Side-chain swaps in a minibinder against an SGNH hydrolase-type esterase domain-containing protein

The target is an SGNH hydrolase-type esterase domain-containing protein.

Target sequence: MAFVKRVLCYGDSNTWGFAPGMGTRYPKDTRWTGVLAKTLGEGYDVIEEGLNGRTTVQNDPFEEYRNGKDYLLPCLWSHQPLDMVVLMLGVNDLKVRFGVTAQDVAKGAALLVKMINSSGAGIKGKSPALLLMAPPPVAKLKGYYLEMFSGAEAKSLRLGEYYAVVAKEAGCDFLDTATVIVSSPLDGIHFDAGEHLKLGQAVARKVKGLIG

Starting binder sequence: MKEITKEEAIKLLKEIVENGEDAPDFQKEFTIAYLEDLAEDASEEALKAIAKILINQTKGKITFKKN

Structure prediction before any mutation:
């Protein structure tokens, strides 16, 4: 009997596979979670839990059910047992309507890290391994996102350093995605297809090193 | 590698949007309007945007003929 390792990717539109400029979903062989699954191979089951607009802990008054904190534990328990969670959230917290600092975003991520680490959703009642990923800096904002994310460019530059501290204090694994990818010049927020490929391959290396 | 014109690229991208099953109609209409704005914009920035969108949607199998 072969044990398949189960990796849950909890994230936002960039995990769902939002194509900048188009608003469509990248096909599975293009979005980074699908690239991850293909790269890991038959010994792994990658569970996709990306939701457009998902925040760490912010209630969105205009887009219901976007608070990442509210769904996290039901999600983990519905999919248990899990070998690993890959967490990437925070860019949507930078929408101007939430009025938060980059430190506040990192505190939101830290809360989710604590929830995962105490979830009991892992093997034999333990908690799953965790890879925390800092989203990359927002690039030049354009069009629809220019007003929505006003001020996010400067704040987003701080997320990598703050998320690294969160991971260190929690004792979980970390990937600063800015070392691998850049946000698309098309909208400043989402990832081009080539960036999805690079991210999926980089995450695969982390997963294999941590639970392989 | 297949090369297509600007007009062919815009038509293809609109078809991809219209045939998508994951987006509500108001989002599709917004995207269609954006693509039409790009089609009317003669700037180098608009051409680069169309080219990048096309590469994203086709994994580079279909490219934009610049001239």
């Amino acid at each position: 009997m072969a044990f398949v390792k189960r990796v849950l990717c909890y994230g936002d539109s960039n995990t769902w596979g939002f194509a900048p400029g188009m608003g469509t979903r990248y096909p599975k062989d293009t979005r980074w979670t699908g690239v991850l699954a293909k790269t890991l191979g038959e010994g792994y089951d990658v569970i996709e839990e990306g939701l457009n607009g998902r925040t760490t802990v912010q209630n969105d008054p205009f887009e219901e059910y976007r608070n990442g904190k509210d769904y996290l534990l039901p999600c983990l328990w519905s999919h248990q047992p899990l070998d690993m969670v890959v967490l990437m959230l925070g860019v949507n917290d930078l929408k101007v309507r939430f009025g938060v600092t980059a430190q506040d975003v990192a505190k939101g991520a830290a809360l989710l890290v604590k929830m995962i680490n105490s979830s009991g959703a892992g093997i034999k009642g333990k908690s799953p391994a965790l890879l925390l990923m800092a989203p990359p800096p927002v690039a030049k904002l354009k069009g629809y996102y220019l007003e929505m994310f006003s001020g996010a460019e400067a704040k987003s530059l701080r997320l990598g350093e703050y998320y690294a501290v969160v991971a260190k204090e929690a004792g979980c694994d970390f990937l600063d995605t800015a070392t691998v990818i850049v946000s698309s010049p098309l909208d400043g927020i989402h990832f081009d297809a080539g960036e999805h490929l690079k991210l999926g391959q980089a995450v695969a290396r982390k997963v294999k090193g941590l639970i392989g | 590698m297949k090369e297509i014109t600007k007009e062919e690229a815009i038509k293809l991208l609109k078809e991809i949007v219209e045939n998508g099953e994951d987006a509500p109609d108001f989002q599709k209409e917004f995207t269609i309007a954006y693509l039409e704005d790009l089609a009317e914009d003669a700037s180098e920035e608009a051409l680069k945007a169309i080219a990048k969108i096309l590469i994203n949607q086709t994994k580079g199998k279909i490219t934009f003929k610049k001239n």

Every structure and binding effect described here is computed, not measured.

What does F64L do in the binder's second strand? Predicted binding is stronger, and this mutant becomes the working design. Neither Phe64 nor the smaller Leu64 keeps a lasting contact with the target, so the interface does not explain the gain.

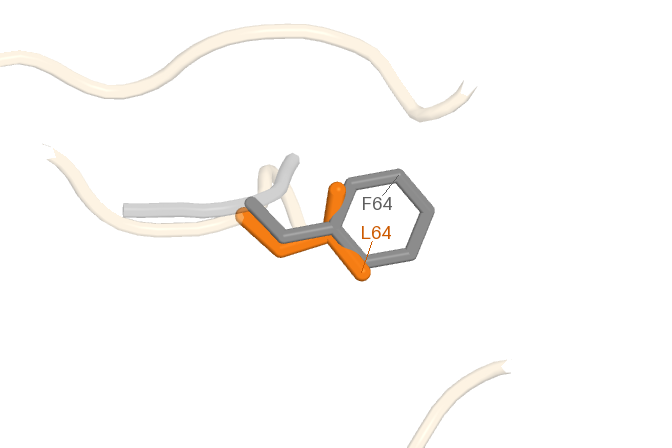
F64L, with the old side chain gray and the new one orange; target residues, blue in close-ups, are too distant to be drawn here. Dashes in these pictures mark polar contacts in a single prediction; the text goes by what most predictions agree on, which may be fewer bonds.

How does I16Y fare in the first helix? The calculation disfavors it. The binder's Ile16 rests against Met22 in a target loop, whereas Tyr16 only grazes it. A compact aliphatic side chain probably fits beside this methionine better than a large aromatic ring.

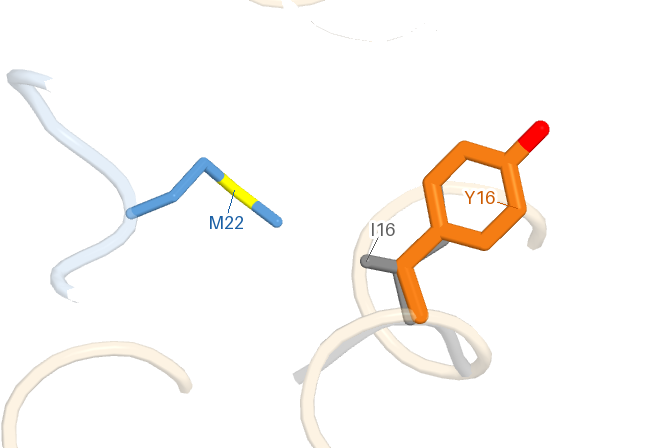
I16Y beside the target's Met22.

What happens with F26H/T31V/K52Q/K59G? Predicted affinity falls sharply, and no reliable bound arrangement emerges. In the working design, binder Thr31 hydrogen-bonds to the backbone of target Met22, while binder Lys52 and Lys59 form salt bridges with target Asp192 and Asp29, respectively. Binder Phe26 has no regular partner. Removing the hydroxyl and both positive charges may explain the drop, though no swap is isolated.

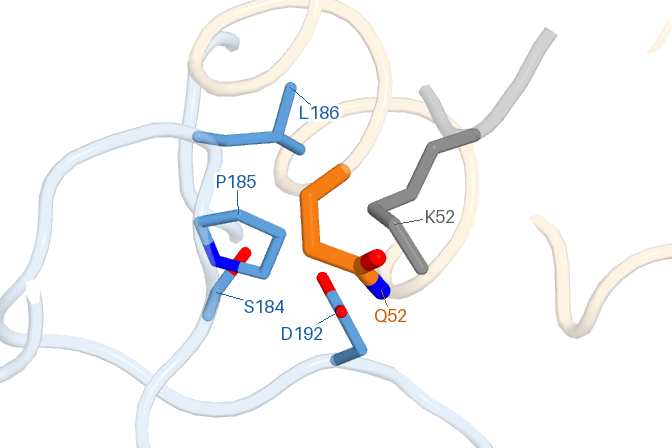
K52Q, overlaid on the working design's pose, near target Pro185, Leu186 and Asp192.

And D22Q/Q27N/F30I/N56V? Predicted binding is much weaker, with the binder's placement uncertain. Before the swaps, binder Asp22 touches target Trp16 and Arg25, Gln27 meets target Gly23, and Phe30 meets target Tyr144. Binder Asn56 hydrogen-bonds to the target's Tyr26, Asp192 and Ala193 backbone. A valine side chain cannot make those bonds, which is one plausible cost among several.

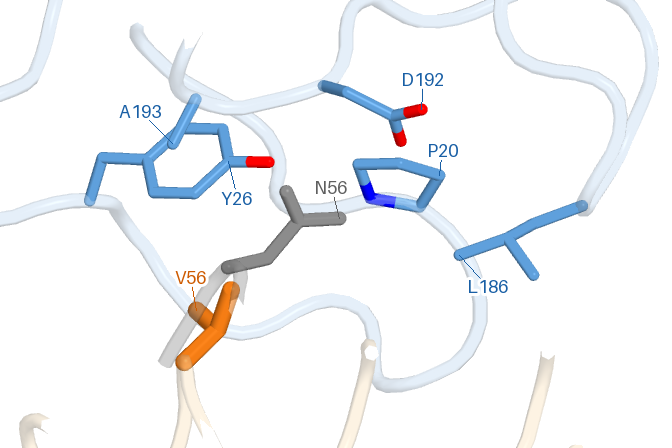
N56V among the target's Tyr26, Asp192 and Ala193.

What comes of Q27M/I53R/I55K/Q57M? This mutant is strongly disfavored by the calculation, which cannot place it with confidence. In the binder's third helix, Ile53 normally lies against target Met22 and Leu186, and Gln57 also touches that methionine. Binder Gln27 meets target Gly23, while Ile55 has no persistent contact. Putting a long, charged arginine between two nonpolar target side chains seems a likely contributor.

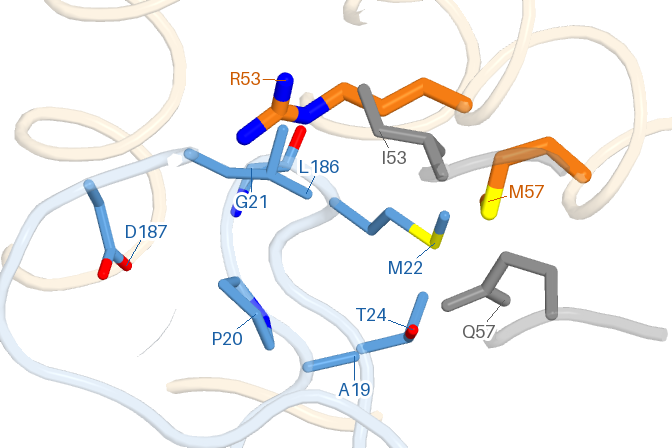
I53R/Q57M with the target's Ala19, Met22 and Leu186.

How does L13M/V17L/Y34F/K52E compare? It is predicted to diminish binding. Binder Met13 retains the contact with target Met22, and Phe34 the one with target Gly21, but Leu17 only brushes target Met22 and Thr24, where Val17 sat against the methionine. Binder Glu52 still lies along target Pro185 and Leu186, yet replaces the salt bridge to target Asp192 with two neighboring negative charges. Repulsion and looser packing may both matter.

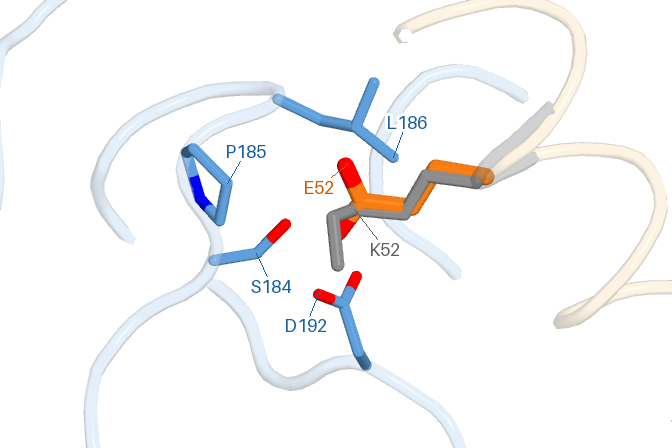
K52E next to target Pro185, Leu186 and Asp192.

What about F30Q/T31V/K52Q? Predicted affinity falls a long way, leaving no dependable model of the complex. The binder gives up the aromatic ring that meets target Tyr144, the hydroxyl at the position bonded to target Met22's backbone, and the charge paired with target Asp192. The last two swaps also appeared together earlier, with a similar result, but their separate effects remain unknown.

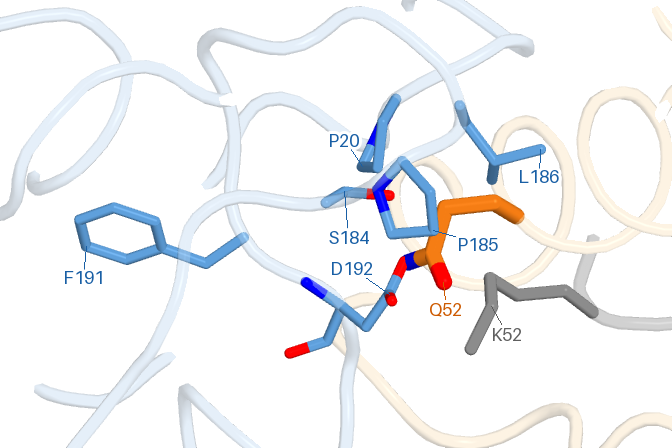
K52Q, superimposed on the working design's pose, with target Pro185, Leu186, Phe191 and Asp192.

Where does K52E/N56T/Q57M/K59D lead? Predicted binding is far weaker, and the binding mode is unresolved. Acids replace the binder lysines that pair with target Asp192 and Asp29, presumably turning attraction into repulsion. Binder Thr56 may also be too short to reproduce asparagine's hydrogen bonds. The effect of replacing Gln57, beside target Met22, cannot be separated from these.

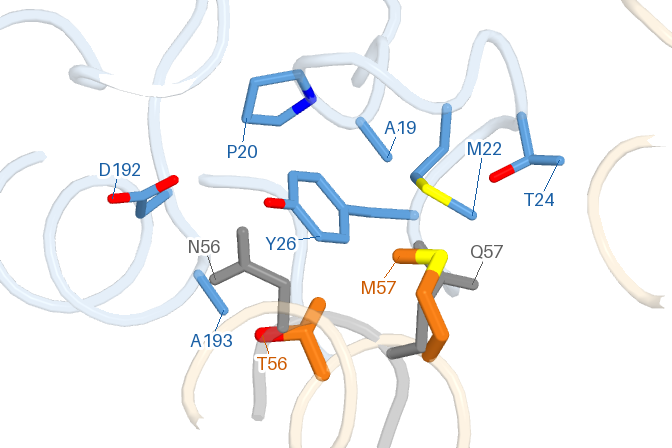
N56T/Q57M near target Met22, Tyr26, Asp192 and Ala193.

What does I53V do alone? It is predicted to diminish binding greatly, and yields no trustworthy bound structure. Valine keeps the nonpolar, branched character of the binder's Ile53 but has one carbon fewer. This suggests that isoleucine's full reach is needed to fill the space between target Met22 and Leu186.

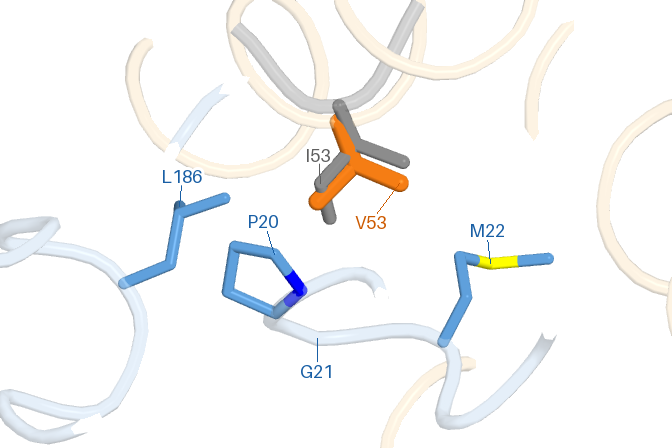
I53V with the target's Pro20, Gly21, Met22 and Leu186.

What is the effect of V17I in the first helix? Predicted affinity falls steeply, and the mutant finds no convincing position on the target. The binder's Val17 sits against target Met22, and isoleucine adds just one carbon. There may be little spare room here, which would also fit the poorer contact made by Leu17 earlier.

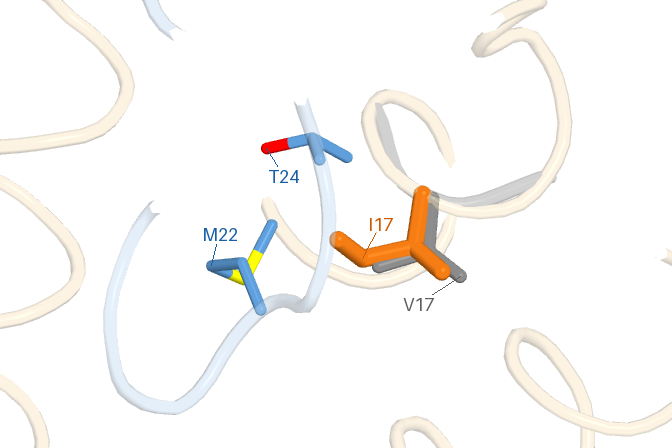
V17I, laid onto the working design's pose, beside target Met22 and Thr24.

How does T31S/A49W/I53F/Q57N turn out? The calculation heavily disfavors it and leaves its placement in doubt. Binder Thr31, Ile53 and Gln57 all touch target Met22, and the swaps shrink two of them while enlarging the other. Binder Ala49, only just reaching target Leu186, becomes a bulky tryptophan. Together these changes probably distort the surface that receives both target residues.

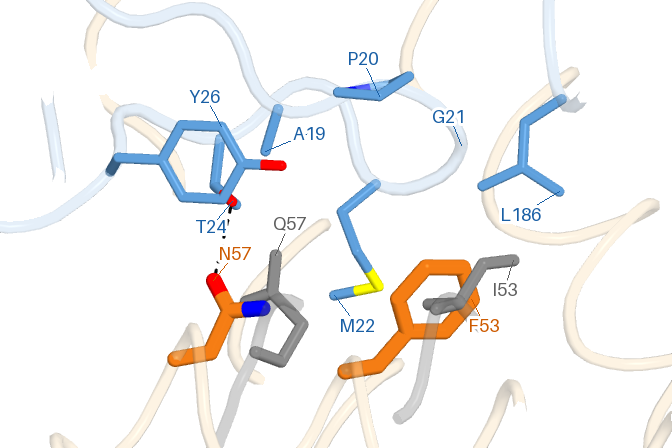
I53F/Q57N around target Met22, Tyr26 and Leu186.

What follows from K52R in the third helix? Predicted binding is essentially unchanged, so the working design keeps lysine. Binder Arg52 preserves both the packing along target Pro185 and Leu186 and the salt bridge to target Asp192. Either residue apparently supplies what this spot takes: a long hydrocarbon stem with a positive tip.

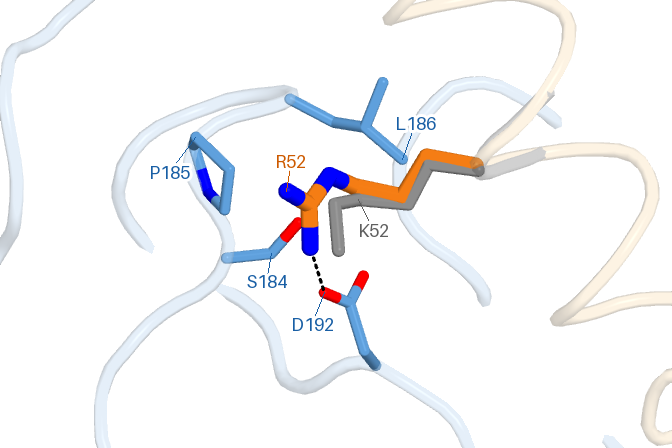
K52R alongside target Pro185, Leu186 and Asp192.

What happens with Q27N/A49D/Q57M/K59Q? The combination is predicted to boost binding, and all four swaps join F64L in the working design. Binder Asp49 forms a salt bridge with target Lys142 and settles against target Leu186, which alanine hardly reached. Binder Met57 touches target Ala19 and Tyr26 as well as Met22, and Gln59 trades the salt bridge with target Asp29 for a hydrogen bond to target Thr30.

Meanwhile, the shorter Asn27 lets go of target Gly23, which binder Phe26 picks up, and binder Asp22 loses target Trp16 and Arg25. The new charge pair is a plausible source of the gain, but no single swap can be credited.

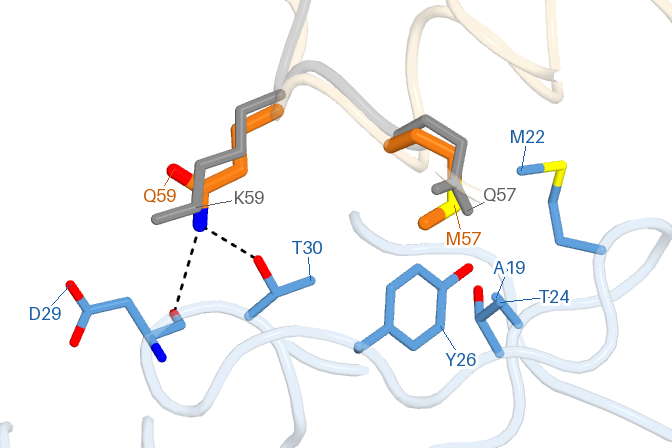
Q57M/K59Q with target Ala19, Met22, Tyr26, Asp29 and Thr30.

How does L13A/A23L/E45D/K52A fare? Predicted binding is much weaker. Binder Ala52 loses the salt bridge to target Asp192, keeping only target Leu186, and Asp45 lacks the bridge Glu45 makes to target Lys142. Binder Ala13 still touches target Met22, while Leu23 extends alanine's contact with target Trp16 to Phe18 and Gly23.

The binder appears to shift: its Thr31 and Tyr34 leave target Met22 and Gly21, its Pro24 meets target Arg66, and its Asp25 pairs with target Lys95 and Arg97. These new contacts seem a poor substitute for the old ones.

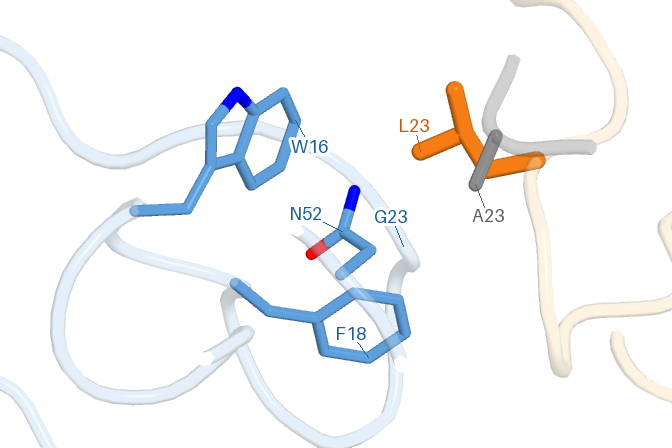
A23L, with the earlier binder laid onto the new pose, near target Trp16, Phe18 and Gly23.

And E21Y/F26L/D49E/I53P? Predicted affinity falls markedly, with no credible complex to inspect. In the working design, binder Glu21 pairs with target Arg25, Phe26 touches target Met22 and Gly23, and Asp49 pairs with target Lys142. Tyrosine removes the first of those charge pairs. Proline at binder position 53 could both disrupt the third helix and vacate the space between target Met22 and Leu186.

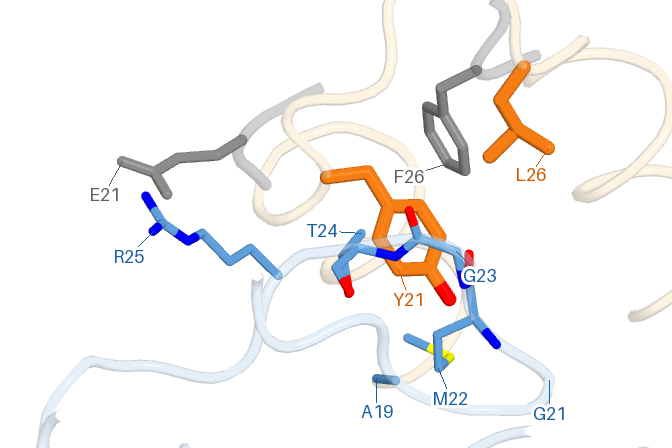
E21Y/F26L, overlaid on the working design's pose, by target Met22, Gly23 and Arg25.

What does V17I/A23E/F30R/M57A do? It is strongly disfavored by the calculation. Binder Ala57 loses methionine's contacts with target Ala19, Met22 and Tyr26, and binder Leu35 also parts from Met22. Binder Ile17 and Glu23 keep touching target Met22 and Trp16, and Arg30 reaches target Tyr144, which Phe30 does not steadily do in this working design. Lost packing may contribute, as may V17I, which was costly alone.

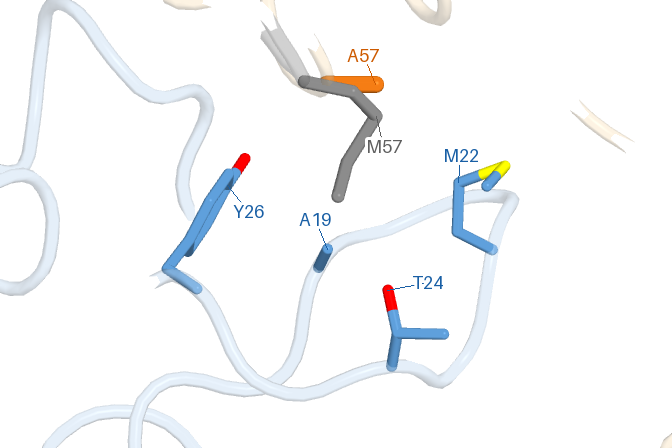
M57A near the target's Ala19, Met22 and Tyr26.

What about Q59G, in the loop after the third helix? Predicted affinity holds about level, and the working design retains Gln59. Glycine drops the hydrogen bond to target Thr30, and binder Met57 slips away from target Tyr26. Neither contact seems essential in this setting.

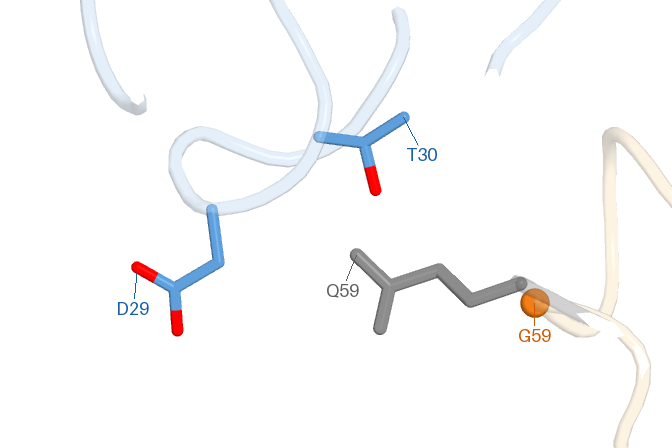
Q59G beside target Asp29 and Thr30.

How does G20S/N27Q/M57Q compare? Predicted affinity rises, and this mutant becomes the working design. The restored binder Gln27 regains target Gly23, while the restored Gln57 touches only target Met22. Binder Ser20 skims target Thr24 just as glycine did, but nearby binder Asp22 now rests on target Arg25 and hydrogen-bonds to its backbone. Binder Phe26 and Leu35 lose target Gly23 and Met22, respectively. A better-seated binder loop may outweigh those losses, though the swaps are not tested separately.

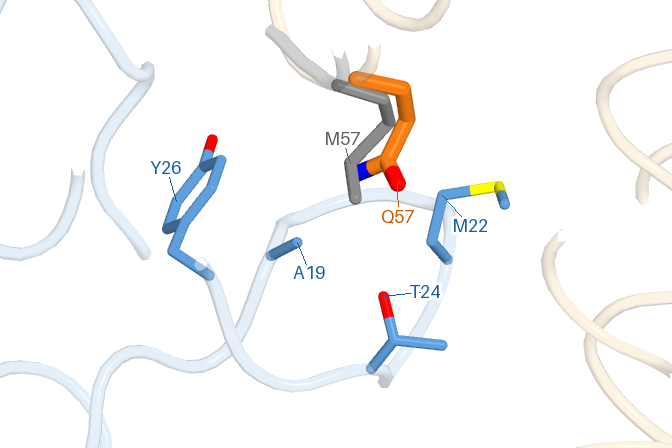
M57Q with target Ala19, Met22, Thr24 and Tyr26.

That mutant is the best design overall. It differs from the start by G20S/A49D/K59Q/F64L, its predicted binding is far stronger, and its interface is modelled with confidence.

Final binder sequence: MKEITKEEAIKLLKEIVENSEDAPDFQKEFTIAYLEDLAEDASEEALKDIAKILINQTQGKITLKKN

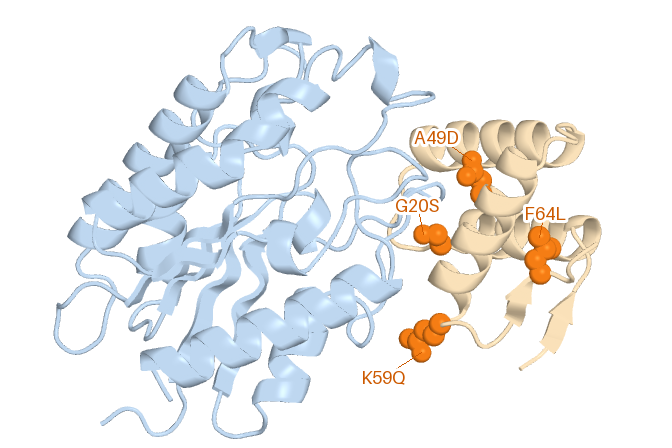
The final complex, with the target pale blue, the binder pale orange and the side chains that differ from the start as orange spheres.

What does this target want from a binder? The predictions favor a closely fitted, largely nonpolar pocket for target Met22, formed by binder Leu13, Ile16, Thr31, Ile53 and Gln57. Single swaps give the clearest evidence: isoleucine is preferred to valine at binder position 53 and to tyrosine at 16, and valine to isoleucine at neighboring 17. Position 57 accommodates glutamine or methionine in favored designs.

Around that pocket, the predictions favor matched charges: lysine or arginine at binder position 52 for target Asp192, and binder Glu45 and Asp49 for target Lys142. Favored designs also keep the hydrogen bonds from binder Thr31 to the target's Met22 backbone, and from Asn56 to target Tyr26, Asp192 and Ala193. Most of this polar evidence comes from combined swaps and is less certain. Binder position 59 tolerates glycine, and leucine is favored at 64 for reasons the contacts do not reveal.

The calculations argue against resizing the side chains at binder positions 16, 17 and 53 and, more tentatively, against stripping those hydrogen-bonding groups or placing acids opposite the target's aspartates.